Fitting an antibody to a greasy patch on HPr

How does an antibody cover a greasy patch while also satisfying the polar groups around it? This site on the phosphocarrier protein HPr, from Mollicutes, offers a helix bearing methionines, an isoleucine and an alanine, bordered by lysines, asparagines and exposed backbone. Burying the nonpolar side chains usually pays, but polar groups stripped of water need new partners.

The HPr sequence is: MAKFSAIITDKVGLHARPASVLAKEASKFSSNITIIANEKQGNLKSIMNVMAMAIKTGTEITIQADGNDADQAIQAIKQTMIDTALIQG

The starting antibody Fv is: VH: EVQLVQSGAEVKKPGSSVKVSCKASGGSSRRQLISWVRQAPGQGLEWMGVILTGLDFINYAQKFQGRVTITADESTSTAYMELSSLRSEDTAVYYCARSNSGEQGVLTAWYWGQGTLVTVSS VL: NFMLTQPHSVSESPGKTVTISCTRSSGSINWGNVQWYQQRPGSAPTTVIYDENKRPSGVPDRFSGSIDSSSNSASLTISGLKTEDEADYYCQSLDENPESVVFGGGTKLTVL

Predicted complex (target, then binder):
Amino acid sequence: MAKFSAIITDKVGLHARPASVLAKEASKFSSNITIIANEKQGNLKSIMNVMAMAIKTGTEITIQADGNDADQAIQAIKQTMIDTALIQG
Amino acid sequence: EVQLVQSGAEVKKPGSSVKVSCKASGGSSRRQLISWVRQAPGQGLEWMGVILTGLDFINYAQKFQGRVTITADESTSTAYMELSSLRSEDTAVYYCARSNSGEQGVLTAWYWGQGTLVTVSS
Amino acid sequence: NFMLTQPHSVSESPGKTVTISCTRSSGSINWGNVQWYQQRPGSAPTTVIYDENKRPSGVPDRFSGSIDSSSNSASLTISGLKTEDEADYYCQSLDENPESVVFGGGTKLTVL
């Protein structure tokens, strides 16, 4: 199991466009990948799950990956969030 | 607060196609989930498919794969559902439902259109 | 893929409380963004509960939603029943593989 935590700095929050980008990136990995925020959790590979969480600017999120490629998944997702300005690098 | 207005009732022959429209008024049409649901007389709700407008995301229920096409026109805030190869068991009220995620990233309550009766008869 | 199972019908007297169950066959009910719809005869569905336990504006507080993790189920509770509550009620949850929307079979509520 691998994980990281960060604060959402995008001014709109984790909205549909970045949710789509993250879901596509997460889907490259076989690990189960969970996003946790506001005492809710969702499947990061699912655009609808992520949007249902209603994650706003300033929210602390945790990404957990569990599986054989968990370390690689976490590194890729973290970099994607930095590259799309969802979080600060 | 957002109203969904669907196109009018249609009577169709078996083997033909129908295209139902669903227009949102008063709101932004950018990033929204729009679901199509049907209800045969006396039956429950049956999900057909969903589109996330403005993104490359469309999924269909397996039962309708190959017969249903869902599209959206963001400039008119209108979604469409086309069902082909109609048969009598496709007689139903067809609903669109929208969750207003907007640019605020919030997936909230679904709002339903008034429904469109499609009757398939010889 | 999962199923949502609801009782076919329930009935109760005006002024009393009814609970309608919605059991998810696989995957967790907790994270499925459960919604509840009321449908009166001849009308489109309307949302009475979203995100498991939240009420849209205009829905009376006698409508409440809850989740029971141990039975993997959601419940709609209507207290102080009124004759106008007589309707069909559907639960809904999201699936993530494939991404889809799943409805329960519906429950006819009769207010006697």
């Amino acid at each position: 199991m691998a994980k990281f935590s960060a604060i959402i700095t995008d001014k709109v929050g984790l909205h549909a466009r970045p949710a789509s980008v993250l879901a596509k990136e997460a889907s490259k990995f076989s690990s189960n990948i969970t996003i946790i925020a506001n005492e809710k959790q969702g499947n990061l590979k699912s655009i609808m799950n992520v949007m249902a969480m209603a994650i706003k600017t300033g929210t602390e999120i945790t990404i957990q990956a569990d599986g054989n490629d968990a370390d690689q998944a976490i590194q890729a997702i973290k970099q994607t969030m930095i590259d799309t300005a969802l979080i600060q690098g | 607060e957002v109203q969904l207005v669907q196109s009018g009732a249609e009577v169709k022959k078996p083997g033909s196609s129908v295209k139902v429209s669903c227009k949102a008024s008063g709101g932004s049409s950018r990033r929204q989930l729009i679901s199509w649901v049907r209800q045969a007389p006396g039956q429950g709700l049956e999900w057909m498919g969903v589109i996330l407008t403005g993104l490359d995301f469309i999924n269909y229920a397996q039962k309708f794969q190959g017969r249903v096409t869902i599209t959206a026109d963001e400039s008119t805030s209108t979604a469409y559902m086309e069902l082909s190869s109609l048969r009598s068991e496709d007689t139903a009220v067809y609903y669109c439902a929208r969750s207003n995620s907007g640019e605020q990233g919030v997936l909230t309550a679904w709002y339903w259109g008034q429904g469109t009766l499609v009757t398939v008869s010889s | 893929n999962f199923m949502l199972t609801q009782p076919h019908s329930v009935s109760e007297s005006p002024g009393k409380t009814v609970t309608i169950s919605c059991t998810r066959s696989s995957g967790s009910i907790n994270w499925g963004n459960v919604q509840w719809y009321q449908q009166r005869p001849g009308s489109a569905p309307t949302t009475v509960i979203y995100d498991e336990n939240k009420r849209p504006s205009g829905v009376p507080d006698r409508f409440s939603g809850s989740i029971d993790s141990s039975s993997n189920s959601a419940s709609l509770t209507i207290s102080g029943l009124k004759t106008e509550d007589e309707a069909d009620y559907y639960c809904q949850s999201l699936d993530e593989n494939p991404e889809s929307v799943v409805f329960g079979g519906g429950t006819k509520l009769t207010v006697l």

Every structure and every change in binding described here is calculated from a model, and none is measured. Antibody residues are marked heavy or light and numbered sequentially along each chain, while unmarked residues belong to HPr. Each design is compared with the parent, meaning the best design so far.

1. What does light W31L/E99S do? Predicted affinity is about the same, so the parent stays. Light Leu31 lies against Gln41 as the tryptophan does. Light Ser99 keeps the glutamate's hydrogen bond to Ser46 but not those to the Ile47 and Met48 backbone. Elsewhere a salt bridge to Lys40 goes and a hydrogen bond to Asn43 appears. The contacts do not explain why the losses cost so little.

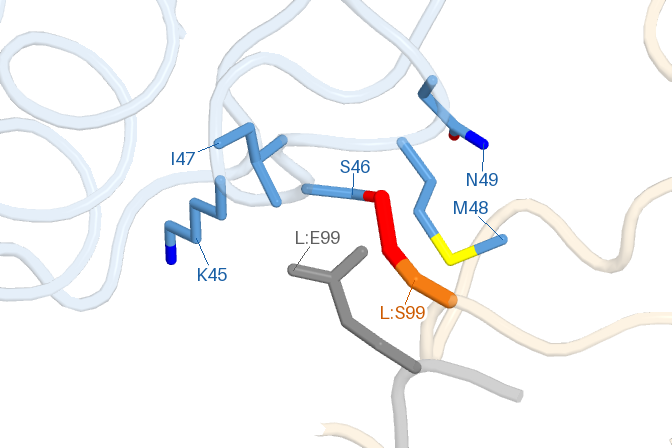
Light E99S beside HPr Ser46, Ile47 and Met48, with the old side chain gray, the new one orange and the target blue. These views use one predicted model apiece and draw its polar contacts as dashes; a bond that most other predictions lack is treated as absent in the text.

2. How does heavy F57M fare? It is predicted to bind more tightly and becomes the parent. The phenylalanine, in CDR-H2, rests on Ile47 and Met48, whereas methionine reaches from Ile47 to Ala23 and Lys24 on another helix. The pose shifts, bringing heavy Leu33 and heavy Leu52 onto Ile47. A flexible side chain may fit between the helices better than a rigid ring.

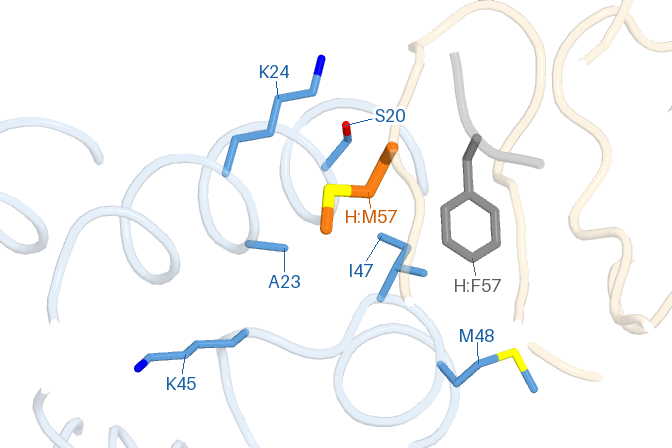
Heavy F57M with HPr Ala23, Lys24, Ile47 and Met48.

3. What about light N33K, in CDR-L1? Predicted affinity increases, and the swap is kept. Asparagine simply sits against Ala52, but lysine donates a hydrogen bond to its backbone, probably helped by its longer reach. Light Asn30 also gains a backbone hydrogen bond to Lys40.

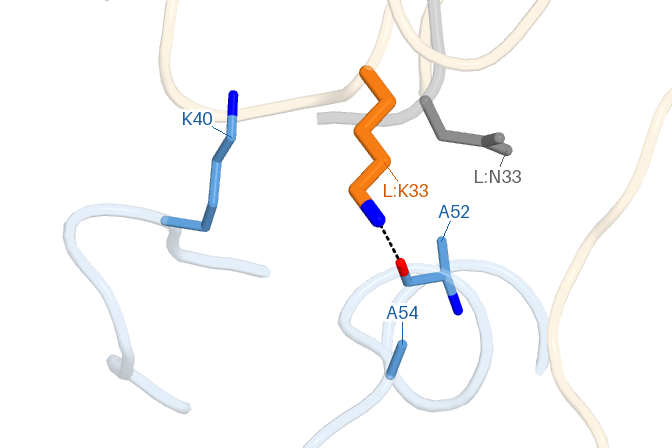
Light N33K with HPr Lys40, Ala52 and Ala54.

4. What happens with light N30L/E96T? The pair is favored by the calculation and carried forward. Both positions keep their backbone hydrogen bonds, light Leu30 to Lys40 and light Thr96 to Asn43. The contacts therefore leave the gain unexplained, and neither swap can be credited alone.

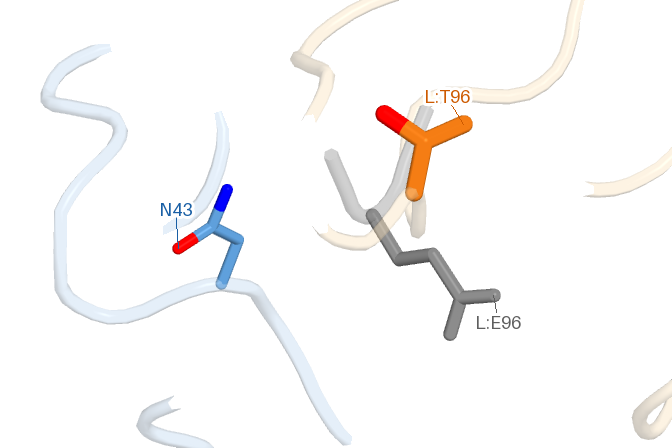
Light E96T beside HPr Asn43.

5. How does heavy M57I/L107I compare? It is predicted to bind much more weakly and is dropped. Heavy Ile57 keeps the methionine's neighbors, and heavy Ile107 touches Met48 and Met51 as well as Ala52. However, light Leu30 loses its bond to Lys40, whose positive charge now lies near light Lys33. That repulsion, or an awkward fit of beta-branched side chains, may outweigh the added contacts.

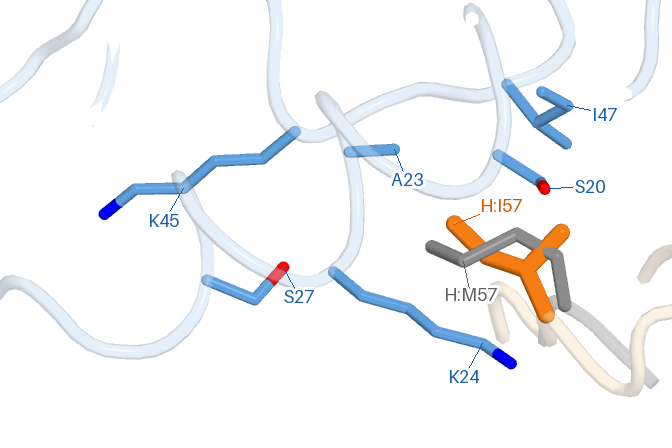
Heavy M57I among HPr Ser20, Ala23, Lys24 and Ile47.

6. What follows from heavy D56N/G105A? Predicted affinity is far lower, and the parent stands. Heavy Asp56 only grazes Lys24, as heavy Gly105 does Met51, and neither replacement holds a contact. The pose moves, separating heavy Trp110 from Met48 and breaking hydrogen bonds to Lys24 and Ala52. The original residues may matter through charge or loop shape.

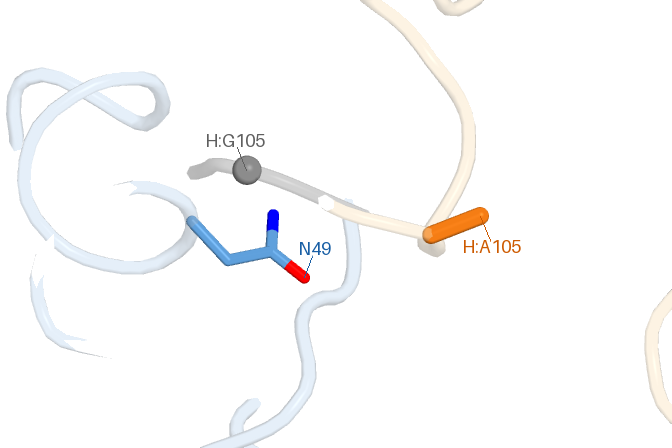
Heavy G105A near HPr Asn49, with the old binder overlaid on the new pose.

7. What is the effect of heavy L33V, in CDR-H1? It is expected to reduce affinity sharply and is set aside. Leucine spans Ile47, Met48 and Met51, while valine, one carbon shorter, just brushes Met51. In the shifted pose, heavy Met57 also leaves Ala23 and Lys24. Reach seems to matter on this nonpolar surface.

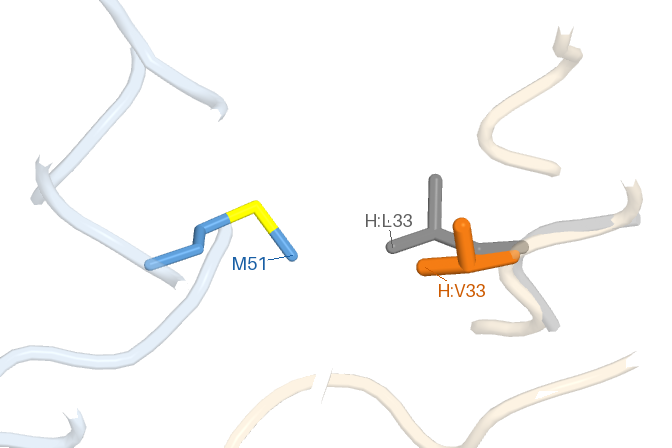
Heavy L33V near HPr Met51, with the old binder overlaid on the new pose.

8. And light T96Y, in CDR-L3? Predicted affinity decreases, so threonine stays. Its backbone hydrogen bond to Asn43 gives way to the tyrosine's glancing contact with Asn43 and Asn49, and the light chain's bonds to Lys40 and Ala52 disappear. The bulky ring may unsettle how these loops sit.

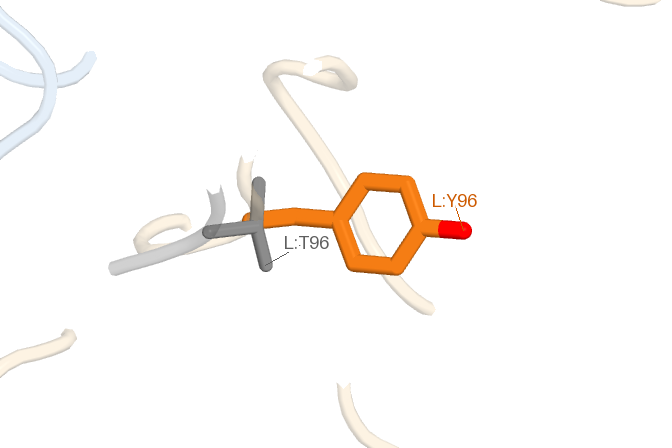
Light T96Y, with no HPr residue near enough to be drawn.

9. Where does heavy V106Y/light L30N land? This design is predicted to bind more tightly and takes over as the parent. In CDR-H3, the valine's contact with Ala54 is exchanged for a hydrogen bond from tyrosine to Lys56, a plausible match for a long side chain with a polar tip. Light Asn30, the starting residue again, retains the backbone bond to Lys40. Either swap could contribute.

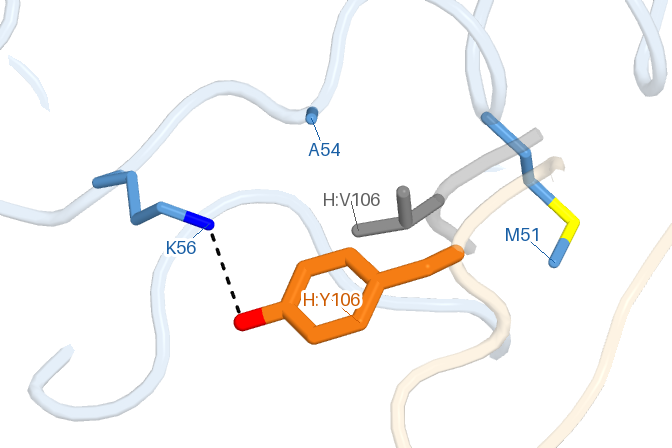
Heavy V106Y with HPr Met51, Ala54 and Lys56.

10. What does light D95E change? Predicted affinity is lower, and the swap is not kept. Aspartate skims Gln41, Gly42 and Asn49. With glutamate, this position gains a backbone hydrogen bond to Asn49, but light Leu94 and light Thr96 lose theirs, and light Asn97 leaves Asn43. The new bond apparently comes at its neighbors' expense.

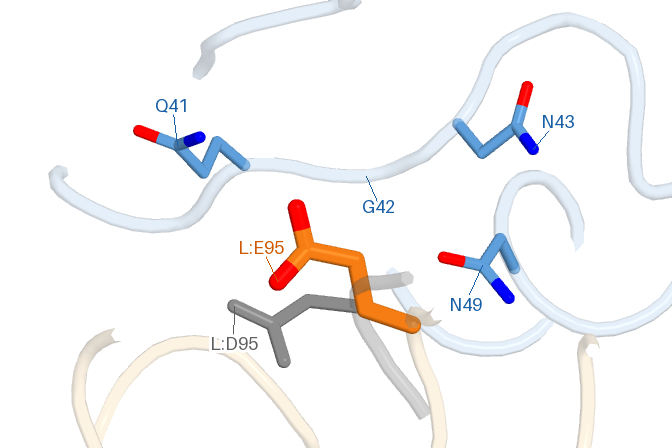
Light D95E with HPr Gln41, Gly42, Asn43 and Asn49.

11. How does heavy L33S turn out? It is strongly disfavored by the calculation, so leucine remains. In the parent it covers Ile47 and Met51, which a small, polar serine would probably do poorly. The model cannot place this design reliably, so its contacts are unknown.

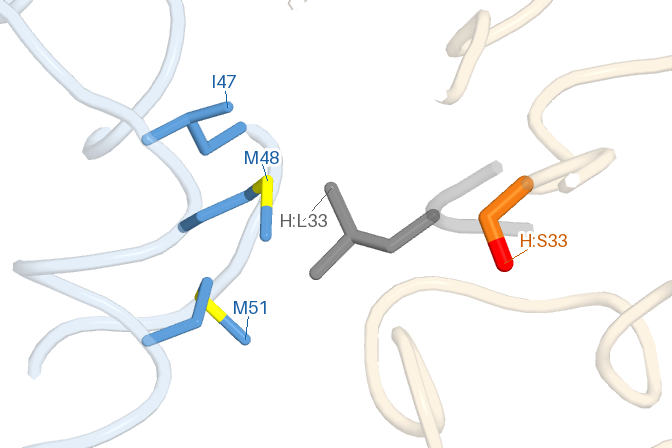
Heavy L33S with HPr Ile47, Met48 and Met51.

12. What comes of heavy L107D/light L94I? Predicted affinity decreases steeply, and both swaps are discarded. Heavy Leu107 nestles against Met48, Met51 and Ala52, where aspartate finds no lasting partner, likely because charge is costly to bury. Light Leu94 contacts Met48 and Ala52 and makes a backbone hydrogen bond to Asn49, while isoleucine merely touches Asn49. The blame may be shared.

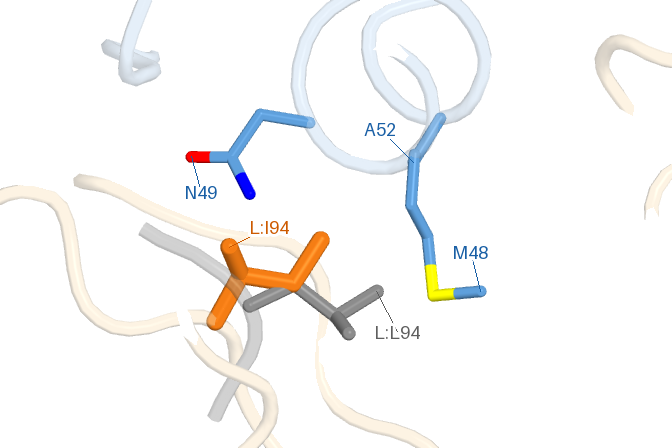
Light L94I with HPr Met48, Asn49 and Ala52.

13. What about light T96K/E99Q? The design is predicted to bind far more weakly, leaving the parent in place. Light Lys96 makes its backbone hydrogen bond to Asn43 instead of Asn49, and light Gln99 loses the glutamate's backbone bond to Asn43. Bonds from light Trp31 to Gln41 and light Leu94 to Asn49 also vanish, suggesting a wider disturbance of the polar edge.

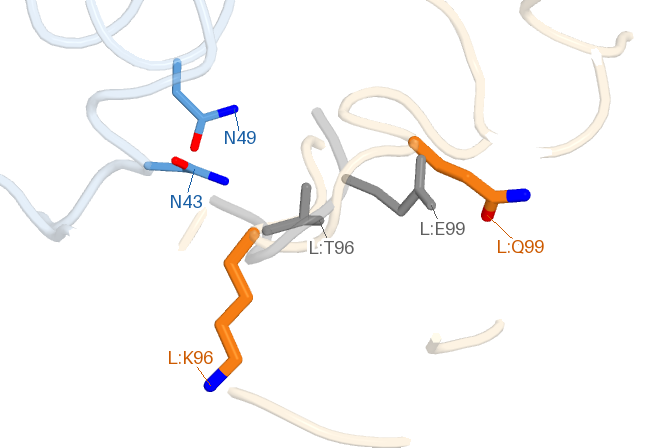
Light T96K/E99Q with HPr Asn43 and Asn49.

14. How does the interface respond to heavy S35D/D56S? Predicted affinity is much lower, and neither swap is retained. Heavy Ser35 scarcely reaches Met48, but aspartate presses against it, placing a charge beside a nonpolar side chain. Heavy Ser56 gives up the faint contact with Lys24, and light-chain bonds to Asn49 are lost. Burying one charge or removing the other could be responsible.

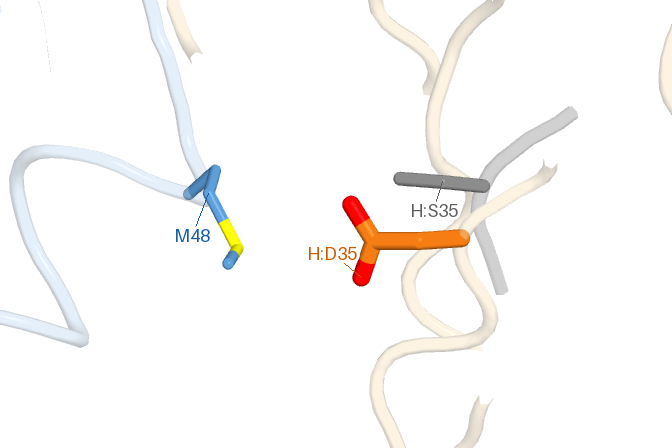
Heavy S35D beside HPr Met48.

15. What does heavy R31F bring? Predicted affinity is essentially unchanged, so the parent is kept. Heavy Arg31 sits near the similarly charged Arg17, while phenylalanine leans on Ala16. Trading repulsion for nonpolar contact sounds helpful, but water may already screen the charges here.

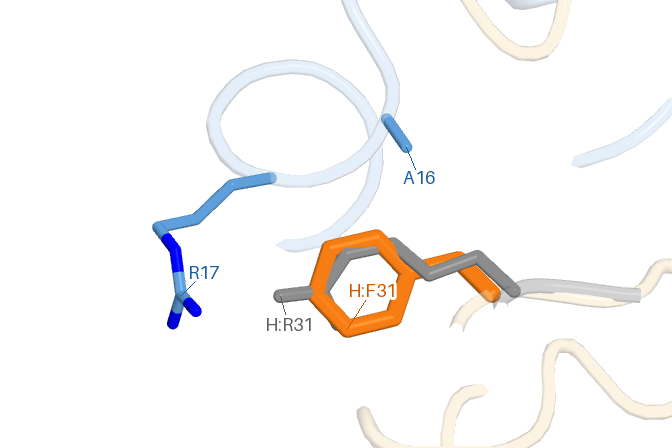
Heavy R31F with HPr Ala16 and Arg17.

16. How does heavy W110M, in CDR-H3, perform? It is expected to reduce affinity greatly and is dropped. Tryptophan lies against Met48, whereas methionine makes no consistent contact. Heavy Leu107 also comes off Met48, and light-chain bonds to Asn49 break, so the broad ring may brace its surroundings.

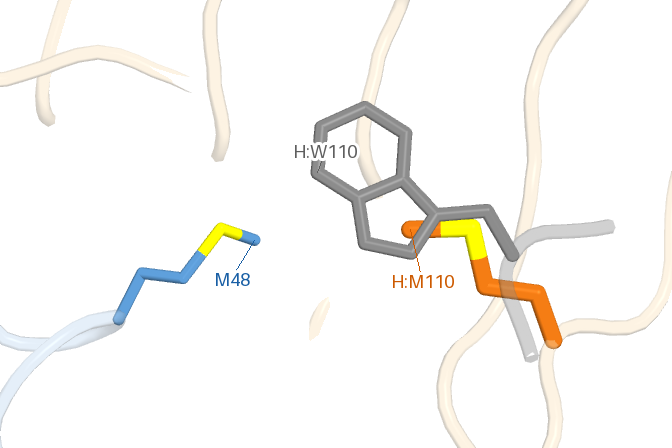
Heavy W110M with HPr Met48.

17. What results from heavy G105L/light S100G? The pair is disfavored by the calculation, and the parent holds. Heavy Leu105 only grazes Met51, just as glycine does. Light Gly100 loses the serine's hydrogen bond to Ser46 and its backbone bond to Asn49, and neighboring bonds to Asn49 go too. A looser CDR-L3 is a plausible cause, though the swaps are not tested separately.

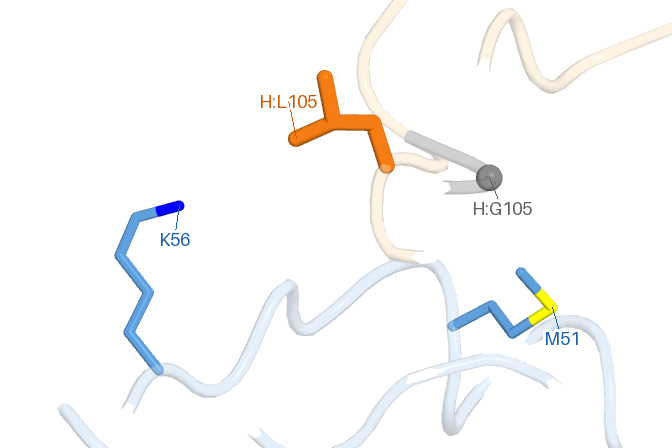
Heavy G105L with HPr Met51 and Lys56.

The best overall is design 9, which carries heavy F57M/V106Y and light N33K/E96T. It is predicted to bind much more tightly than the start, with a confidently modelled interface.

Its sequence is: VH: EVQLVQSGAEVKKPGSSVKVSCKASGGSSRRQLISWVRQAPGQGLEWMGVILTGLDMINYAQKFQGRVTITADESTSTAYMELSSLRSEDTAVYYCARSNSGEQGYLTAWYWGQGTLVTVSS VL: NFMLTQPHSVSESPGKTVTISCTRSSGSINWGKVQWYQQRPGSAPTTVIYDENKRPSGVPDRFSGSIDSSSNSASLTISGLKTEDEADYYCQSLDTNPESVVFGGGTKLTVL

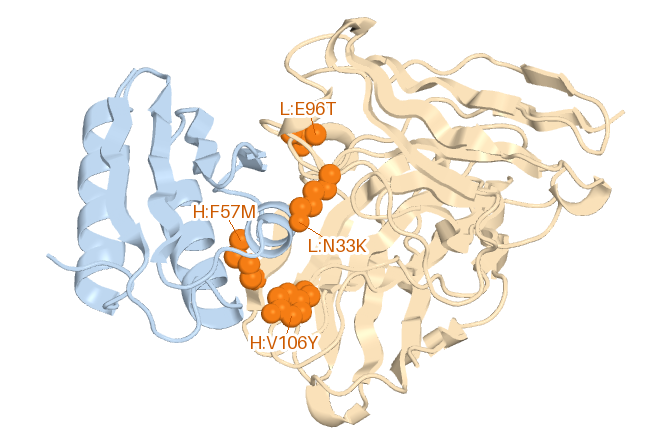
The final complex, with HPr pale blue, the antibody pale orange and side chains that differ from the start as orange spheres.

The predictions favor a nonpolar cover over Ile47, Met48, Met51 and Ala52. The clearest evidence is for a full-length leucine at heavy 33 and a broad tryptophan at heavy 110, with paired swaps also supporting leucines at heavy 107 and light 94. Flexible methionine at heavy 57 extends that cover to the neighboring helix.

Around this core, the predictions favor hydrogen bonds: light Lys33 to the Ala52 backbone, possibly heavy Tyr106 to Lys56, and a CDR-L3 that meets Asn43, Ser46 and Asn49 with compact polar residues at light 95, 96 and 100. They argue against shrinking the core side chains, placing charge against Met48, or adding bulk at light 95 and 96. Even a new contact is of doubtful value when it displaces those around it.